User: An isoleucine in the target's first strand pairs its backbone with a nanobody loop, beside a greasy helical face. The target is the copper chaperone CopZ from Bacteroidota.

Target sequence: MKTIIEIQNLKCGGCEKTITDNLSKIAGVSDVVVDHETSTVNLEYVSEDSLRKVIEKLSKLGYPVTGEKNDIGKKATSYVSCMIGKITS

Starting nanobody: QVQLQESGGGLVQAGGSLRLSCATSTHLSSLQAVAWFRQAPGKEREFVAVLYIGSGRTDYANSVKNRFTISRDNAKNTVYLQMNSLKPEDTAVYYCAAFQLVTLLGVRLLQMNWGQGTQVTVSS

The predicted pose of the binder on its target:
């Protein structure tokens, strides 16, 4: 399953490598891409347990996932377009 | 998690037409978008068409514009790809994908899921 997750505190591009490296180590997580302009992480995961570990790791790294009140619903069209673009590249 | 089933693929001569179906396990109104992709042997999966459910907007890859049309039937929870003026280059496995906002583990996120694919073969 592929997903886009909104995260907090992403202010600079240097953080992207830290996030990518740490999340790619999680079993069942692959294709991790951070988008600084939208403060999002794109990834593929195999189970809810893998997703739980992603959420926990992001919090520990200082980039907690935005909860249920995030803007992802308001930006869904642009995020769909983003996921389609990453698939075809 | 939404489940998708493609159907309607087959063998057709160049210049012919096919209509693909993507049946979803949920109401289409619960989805953000449904898209079609295709993958020819030895090539990467490529975008074909997308229907944004809320707005009804559509978009197409340049290679299929004016030949392919994406549409929906809400009563059947099904999205269609009408393929006209088919060319040998259109030969591929066609996949539908659904994009859904879900809440998992207290987090609202956008999830994408694939169907199993349906083969389209266009003979010269």
């Amino acid at each position: 399953m592929k997903t886009i997750i909104e995260i907090q505190n992403l202010k600079c591009g240097g953080c992207e490598k830290t996030i990518t490296d740490n999340l790619s180590k999680i079993a069942g997580v692959s294709d991790v891409v951070v988008d600084h302009e939208t403060s999002t992480v794109n990834l593929e995961y195999v189970s809810e347990d893998s997703l739980r570990k992603v959420i926990e790791k992001l919090s520990k790294l200082g980039y907690p996932v935005t909860g249920e009140k995030n803007d992802i619903g308001k930006k869904a069209t642009s995020y769909v377009s983003c996921m389609i673009g990453k698939i075809t590249s | 998690q939404v489940q998708l089933q493609e159907s309607g693929g087959g063998l057709v001569q160049a210049g012919g037409s096919l209509r693909l179906s993507c049946a979803t396990s949920t109401h289409l109104s619960s989805l953000q978008a449904v898209a079609w992709f295709r993958q020819a042997p030895g090539k990467e999966r490529e975008f074909v068409a997308v229907l944004y459910i809320g707005s009804g907007r559509t978009d197409y890859a340049n290679s299929v514009k004016n030949r392919f049309t994406i549409s929906r039937d809400n009563a059947k929870n099904t999205v269609y790809l009408q393929m006209n003026s088919l060319k040998p280059e259109d030969t591929a496995v066609y996949y539908c994908a659904a994009f859904q906002l879900v809440t998992l583990l207290g987090v609202r996120l956008l999830q994408m899921n694939w169907g199993q694919g349906t083969q389209v073969t266009v003979s010269s």

How does the nanobody sit, numbering each chain sequentially?

Advisor: Its CDR3 runs along target Lys2 to Ile4 and reaches the helix bearing Leu51, while CDR2 and the framework cover the target around Val80 and Ile84. Every structure and effect on binding here is a computed estimate, presumably sensible but never measured.

User: What happens with p.Leu104Arg and p.Met112Leu, both in CDR3?

Advisor: Predicted binding is essentially unchanged, so the starting design stays. Arg104 rests on target Leu51 as leucine does. Leu112 keeps the backbone bond to target Lys2 and the contact with Ile87, adding Met83 to no evident benefit.

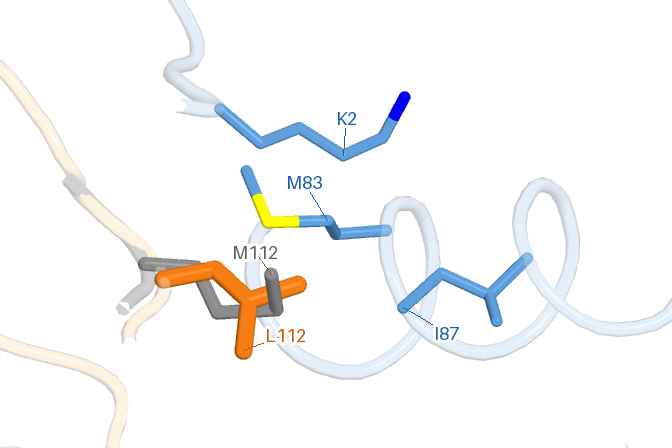
Position 112 in p.Met112Leu, with the old side chain gray, the new one orange, and target Lys2, Met83 and Ile87 blue. The close-ups each come from a single predicted structure, whose polar contacts are dashed; the text counts only contacts that most of the models share.

User: And p.Tyr52Phe in CDR2, with p.Leu105Met, p.Gly106Ser and p.Leu109Ser in CDR3?

Advisor: This mutant is expected to hurt binding. It has no reliable docked structure, so the cause is uncertain. Originally, Tyr52 lies on target Thr77 and Val80, and both leucines touch target Leu51, which a small polar serine would probably cover poorly.

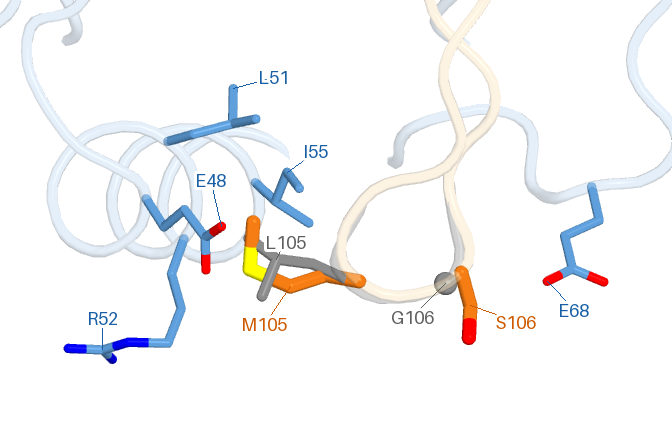
The mutations p.Leu105Met and p.Gly106Ser near target Glu48, Leu51, Arg52, Ile55 and Glu68.

User: What about p.Leu101Trp, p.Val107Ile, p.Arg108Val and p.Gln111Trp, all in CDR3?

Advisor: Predicted binding is reduced, again without a trustworthy pose. Tryptophan may crowd target Ile72 and Gly73, where Leu101 sits, or fail to replace Gln111's hydrogen bond to target Tyr45.

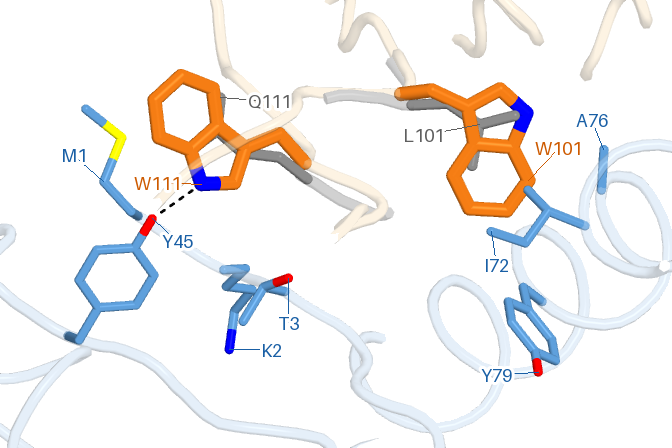
The mutations p.Leu101Trp and p.Gln111Trp near target Met1, Tyr45, Ile72 and Ala76.

User: Suppose we combine p.Tyr52Lys, p.Leu104Ala, p.Leu105Pro and p.Leu110Phe?

Advisor: They are expected to hurt greatly, and the complex cannot be placed with confidence. Alanine and proline would offer target Leu51 less cover, while phenylalanine may not fit Leu110's space among target Ile4, Tyr79, Val80 and Met83.

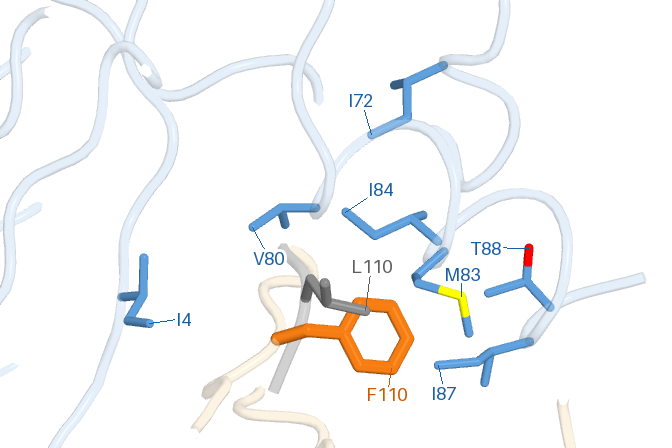
The mutation p.Leu110Phe among target Ile4, Val80, Met83 and Ile84.

User: How about p.Tyr52Asn, p.Arg108Ile, p.Leu110Ile and p.Met112Tyr?

Advisor: Predicted binding is greatly improved, making this the best design so far. Tyr112 keeps methionine's backbone bond to target Lys2, spreads over Thr3 and Ile4, and hydrogen-bonds to Asn42. A flat ring with a polar tip plausibly suits that strand surface.

Ile108 trades arginine's backbone bond to target Asn70 for nonpolar contact with Ile72. Ile110 stays paired with target Ile4 but leaves the helix, and Asn52 only grazes target Thr77. The credit belongs to the combination.

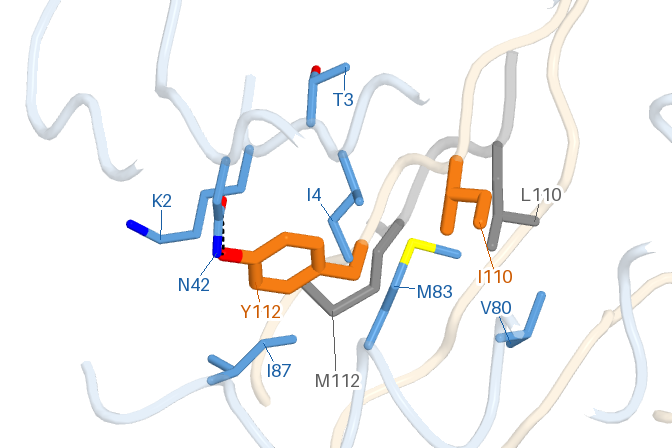
The mutations p.Leu110Ile and p.Met112Tyr with target Lys2, Thr3, Ile4 and Asn42.

User: From there, what do p.Phe99Val, p.Leu104Gln, p.Leu105Phe and p.Ile108Thr do in CDR3?

Advisor: They are expected to hurt. Val99 touches target Val80 instead of Ile84, Gln104 gains a hydrogen bond to target Glu48, Phe105 keeps leucine's partners, and Thr108 adds target Lys69. These contacts don't explain the decline, though smaller side chains at 99 and 108 may bury less nonpolar surface.

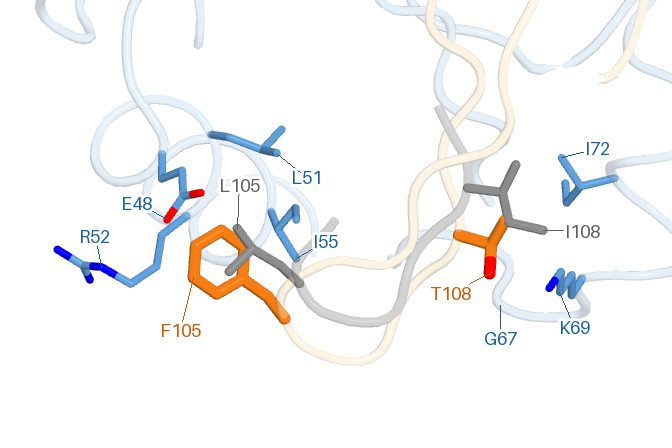
The mutations p.Leu105Phe and p.Ile108Thr near target Leu51, Ile55, Lys69 and Ile72.

User: What of p.Asn52Leu with p.Ile110Phe?

Advisor: Predicted binding drops sharply, with no dependable pose. Asn52 has little contact to lose, whereas Ile110 pairs with target Ile4. That casts suspicion on the bulky ring, without isolating it.

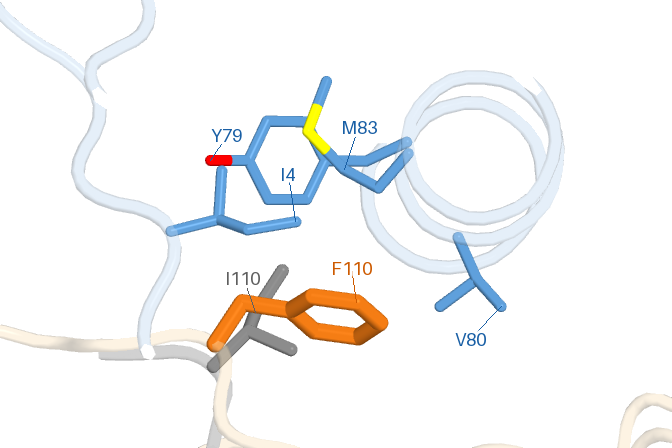
The mutation p.Ile110Phe beside target Ile4, Tyr79, Val80 and Met83.

User: And p.Ile110Leu with p.Tyr112Arg?

Advisor: This pair is expected to hurt badly. Leu110 regains target Tyr79, Val80 and Met83, but its side chain leaves Ile4. Arg112 forms a salt bridge with target Glu44 while giving up the Asn42 bond and most of tyrosine's packing. An exposed charge pair may be poor compensation.

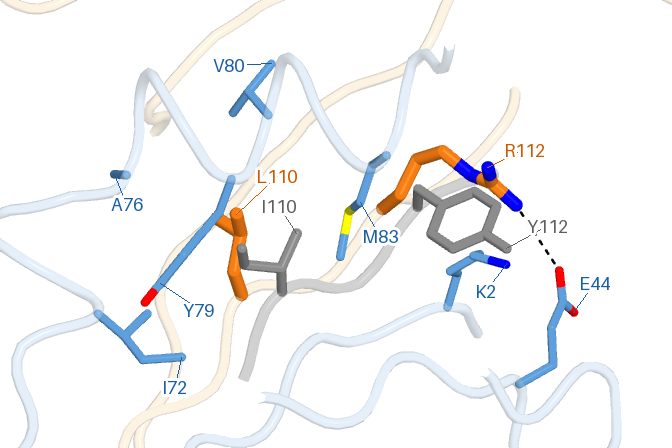
The mutations p.Ile110Leu and p.Tyr112Arg with target Lys2, Glu44, Tyr79 and Met83.

User: What follows from p.Gly106Gln and p.Leu109Pro?

Advisor: Predicted binding is much reduced, and no convincing complex emerges. Gly106 only brushes target Gly67 and Glu68, but may let the loop turn. Leu109 covers target Thr3, Ile5 and Leu51, and proline could distort the backbone beside the strand pairing.

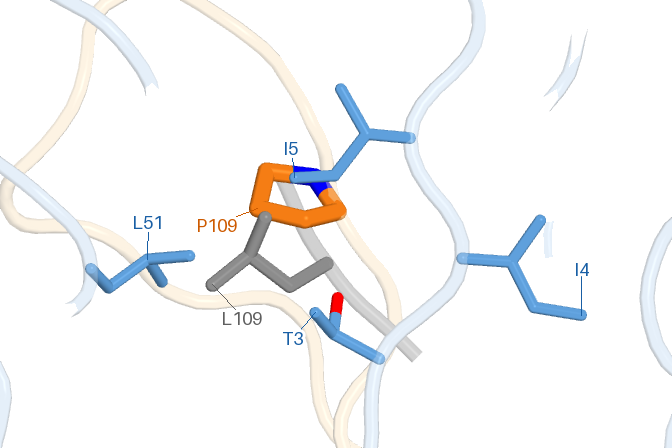
The mutation p.Leu109Pro against target Thr3, Ile4, Ile5 and Leu51.

User: How does p.Arg57Ser in CDR2 fare with p.Leu104Arg?

Advisor: The pair is expected to help greatly, and becomes the best design so far. Arg57 has no stable partner, whereas Ser57 hydrogen-bonds to target Thr77. Binder Asn52 gains a bond to target Gly73's backbone, binder Asp59 bonds to target Ser81, and binder Phe99 reaches target Ile4.

Arg104 still lies on target Leu51. Since it also appears in the earlier neutral mutant, serine is the likelier contributor, perhaps letting CDR2 settle against the helix, though it is never tested alone.

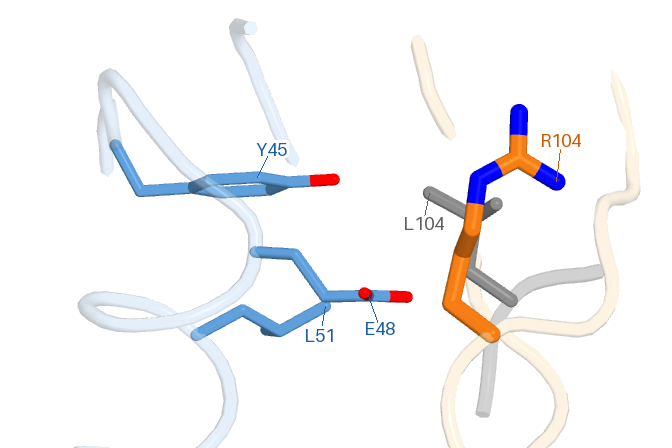
The mutation p.Leu104Arg near target Tyr45, Glu48 and Leu51.

User: Building on that, what about p.Phe99Leu and p.Gln111Val?

Advisor: Predicted binding falls steeply. Leu99 keeps target Val80 and Met83 but misses Ile4, and Val111 cannot make glutamine's hydrogen bond to target Tyr45. CDR2 also loses bonds to target Gly73 and Thr77, suggesting that the disturbance spreads.

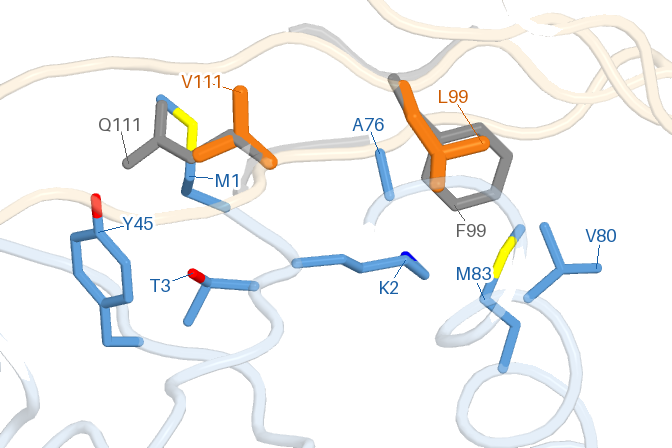
The mutations p.Phe99Leu and p.Gln111Val with target Met1, Tyr45, Val80 and Met83.

User: And p.Phe99Met with p.Ile108Tyr?

Advisor: These are expected to hurt severely. Met99 retains only target Val80, and Tyr108 keeps target Lys69 while losing Glu68 and Ile72. Both hydrophobic patches seem less well filled, and bonds from CDR1 and CDR2 to target Gly73 disappear.

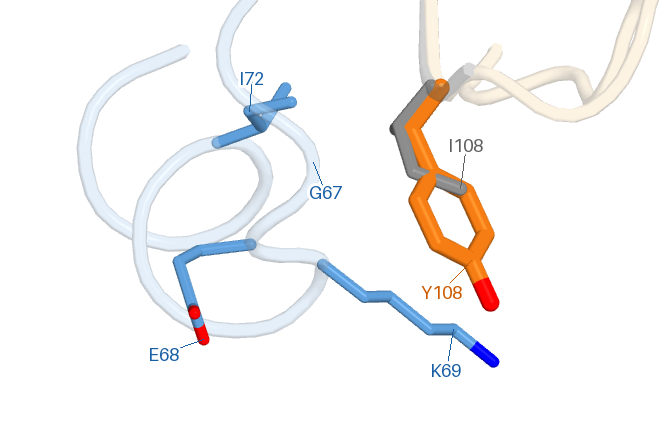
The mutation p.Ile108Tyr beside target Gly67, Glu68, Lys69 and Ile72.

User: What does p.Phe99Tyr do alongside p.Leu101Val?

Advisor: Predicted binding is reduced. Tyr99 keeps phenylalanine's partners, though its hydroxyl may be unwelcome in nonpolar surroundings. The shorter Val101 holds target Ile72 but loses Lys69, and binder Ser57 lets go of target Thr77.

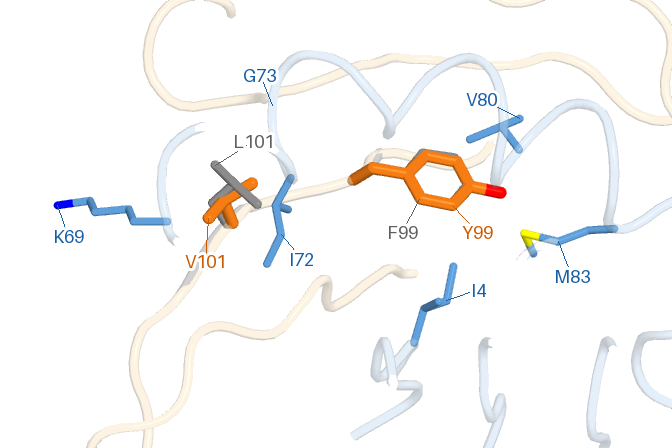
The mutations p.Phe99Tyr and p.Leu101Val with target Ile4, Lys69, Ile72, Val80 and Met83.

User: How about p.Leu105Met and p.Tyr112Asn?

Advisor: They are expected to hurt considerably, and the docking is too uncertain to read. Asparagine probably cannot span target Lys2, Ile4, Asn42 and Met83 as tyrosine does. Flexible methionine might also sit less firmly than Leu105 on target Leu51 and Ile55.

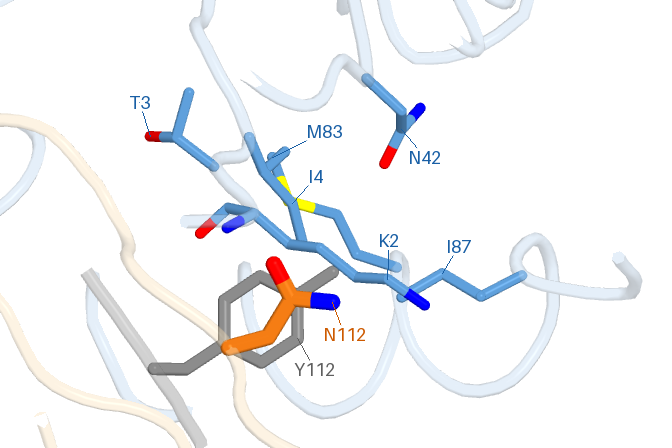
The mutation p.Tyr112Asn near target Lys2, Thr3, Ile4, Asn42 and Met83.

User: What if p.Ile110Phe accompanies p.Tyr112Ile?

Advisor: Predicted binding is far weaker. Like every mutant carrying Phe110, this one lacks a credible pose, consistent with limited room among target Ile4, Ile72, Ala76 and Tyr79. Ile112 also has no hydroxyl to offer target Asn42.

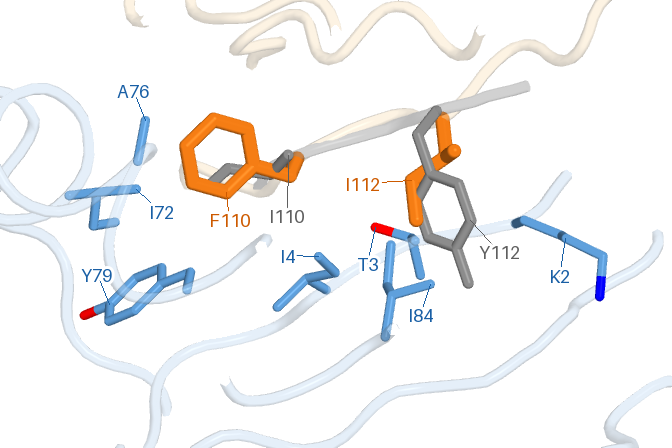
The mutations p.Ile110Phe and p.Tyr112Ile with target Lys2, Ile4, Ile72, Ala76 and Tyr79.

User: And p.Ser55Asn in CDR2, with p.Arg104Glu, p.Ile110Leu and p.Tyr112Ser?

Advisor: This mutant is expected to hurt a great deal. Ser112 keeps only the backbone bond to target Lys2, and Glu104 brings a negative charge close to target Glu48, which probably repels it. Leu110 loses target Ile72, while position 55 remains marginal, skimming target Lys74 instead of Thr77.

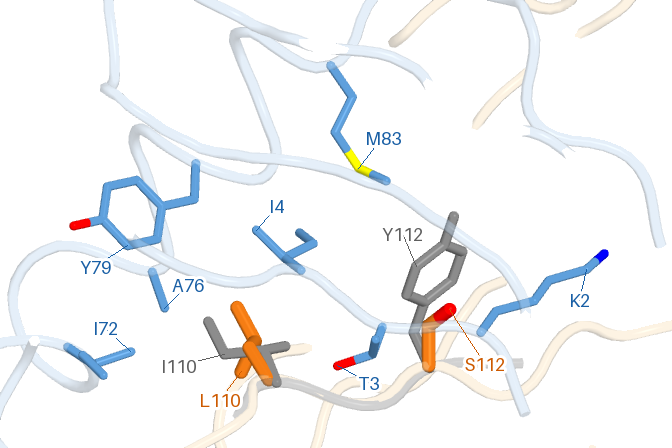
The mutations p.Ile110Leu and p.Tyr112Ser with target Lys2, Ile4, Ala76 and Tyr79.

User: What about p.Gln32Tyr in CDR1 with p.Ser57Tyr?

Advisor: Predicted binding is greatly reduced. Tyr32 preserves glutamine's bond to target Gly73 and adds contact with Ala76. Tyr57, however, loses serine's bond to target Thr77 and finds no lasting partner, and binder Asn52 releases Gly73. As with arginine, position 57 seems ill suited to a large side chain.

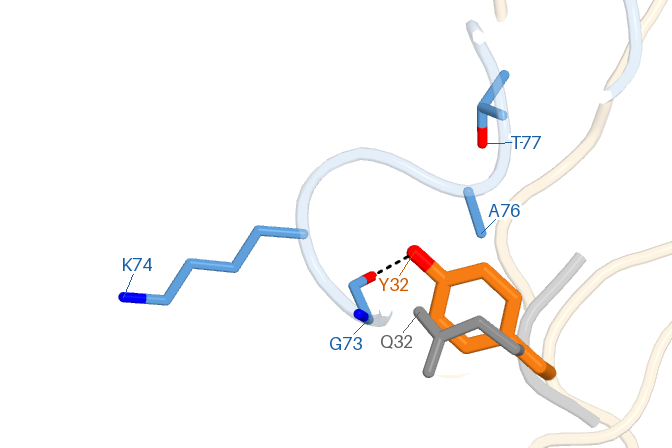
The mutation p.Gln32Tyr beside target Gly73, Lys74, Ala76 and Thr77.

User: How do p.Gln32Ser, p.Ser55Ala, p.Leu105His and p.Ile108Leu fare?

Advisor: Together they are expected to hurt heavily. Ser32 leaves target Gly73 for Val80, Ala55 settles on target Thr77 as binder Asn52 loses its bond there, and Leu108 drops target Glu68. His105 gains hydrogen bonds to target Glu48, but may be too polar for Leu51 and Ile55.

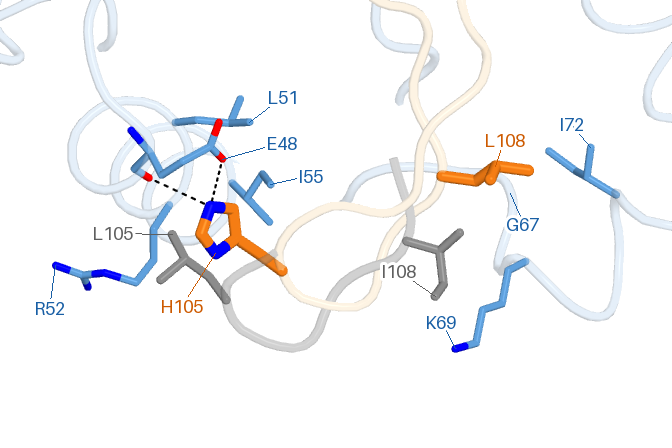
The mutations p.Leu105His and p.Ile108Leu near target Glu48, Leu51, Ile55, Lys69 and Ile72.

User: And p.Leu101Ser with p.Tyr112Glu?

Advisor: Predicted binding is much reduced. Glu112 still bonds to target Lys2 and Asn42 but loses Thr3 and Met83, hinting that tyrosine's ring matters beyond its hydrogen bond. Ser101 no longer reaches target Lys69, and binder Gln32 detaches from target Gly73.

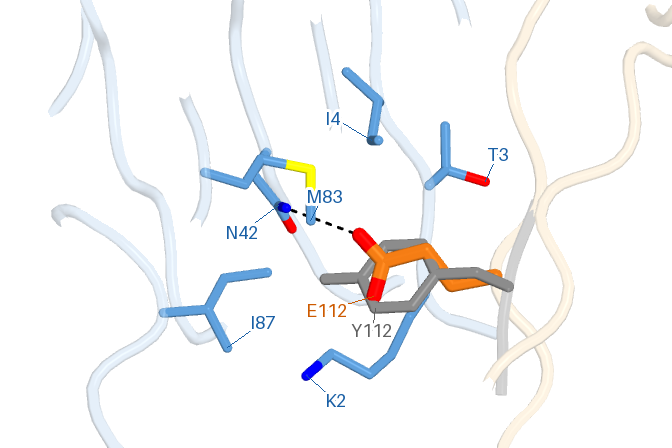
The mutation p.Tyr112Glu with target Lys2, Thr3, Ile4, Asn42 and Met83.

User: Which design comes out best overall?

Advisor: The one carrying p.Tyr52Asn, p.Arg57Ser, p.Leu104Arg, p.Arg108Ile, p.Leu110Ile and p.Met112Tyr. Its predicted binding is far better than the starting design's, with a confidently modelled interface.

Final nanobody: QVQLQESGGGLVQAGGSLRLSCATSTHLSSLQAVAWFRQAPGKEREFVAVLNIGSGSTDYANSVKNRFTISRDNAKNTVYLQMNSLKPEDTAVYYCAAFQLVTRLGVILIQYNWGQGTQVTVSS

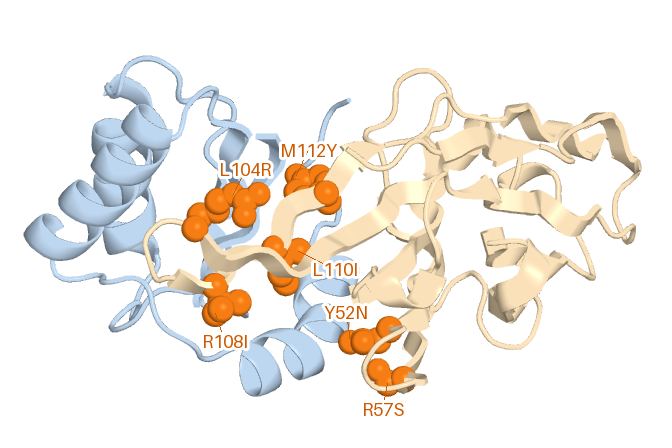
The whole final complex, with the target pale blue, the binder pale orange, and side chains that differ from the start as orange spheres.

User: So what does this target want from a binder?

Advisor: The predictions favor a CDR3 that pairs with target Lys2 and Ile4, using compact, branched Ile110 and aromatic Tyr112, whose hydroxyl can reach target Asn42. Between them, Gln111 bonds to target Tyr45. They favor Phe99 against target Ile4, Val80 and Met83, aliphatic Leu101 and Ile108 on target Ile72, and Leu105 and Leu109 around target Leu51. Along the target helix, they favor polar partners for Gly73, Thr77 and Ser81: binder Gln32, Asn52, Ser57 and Asp59.

They disfavor phenylalanine at 110, large side chains at 57, proline at 105 or 109, negative charge at 104, and trading away the rings at 99 and 112. These mutations all come in groups, so each preference is an inference, but a new hydrogen bond or salt bridge repeatedly fails to rescue a mutant that gives up packing.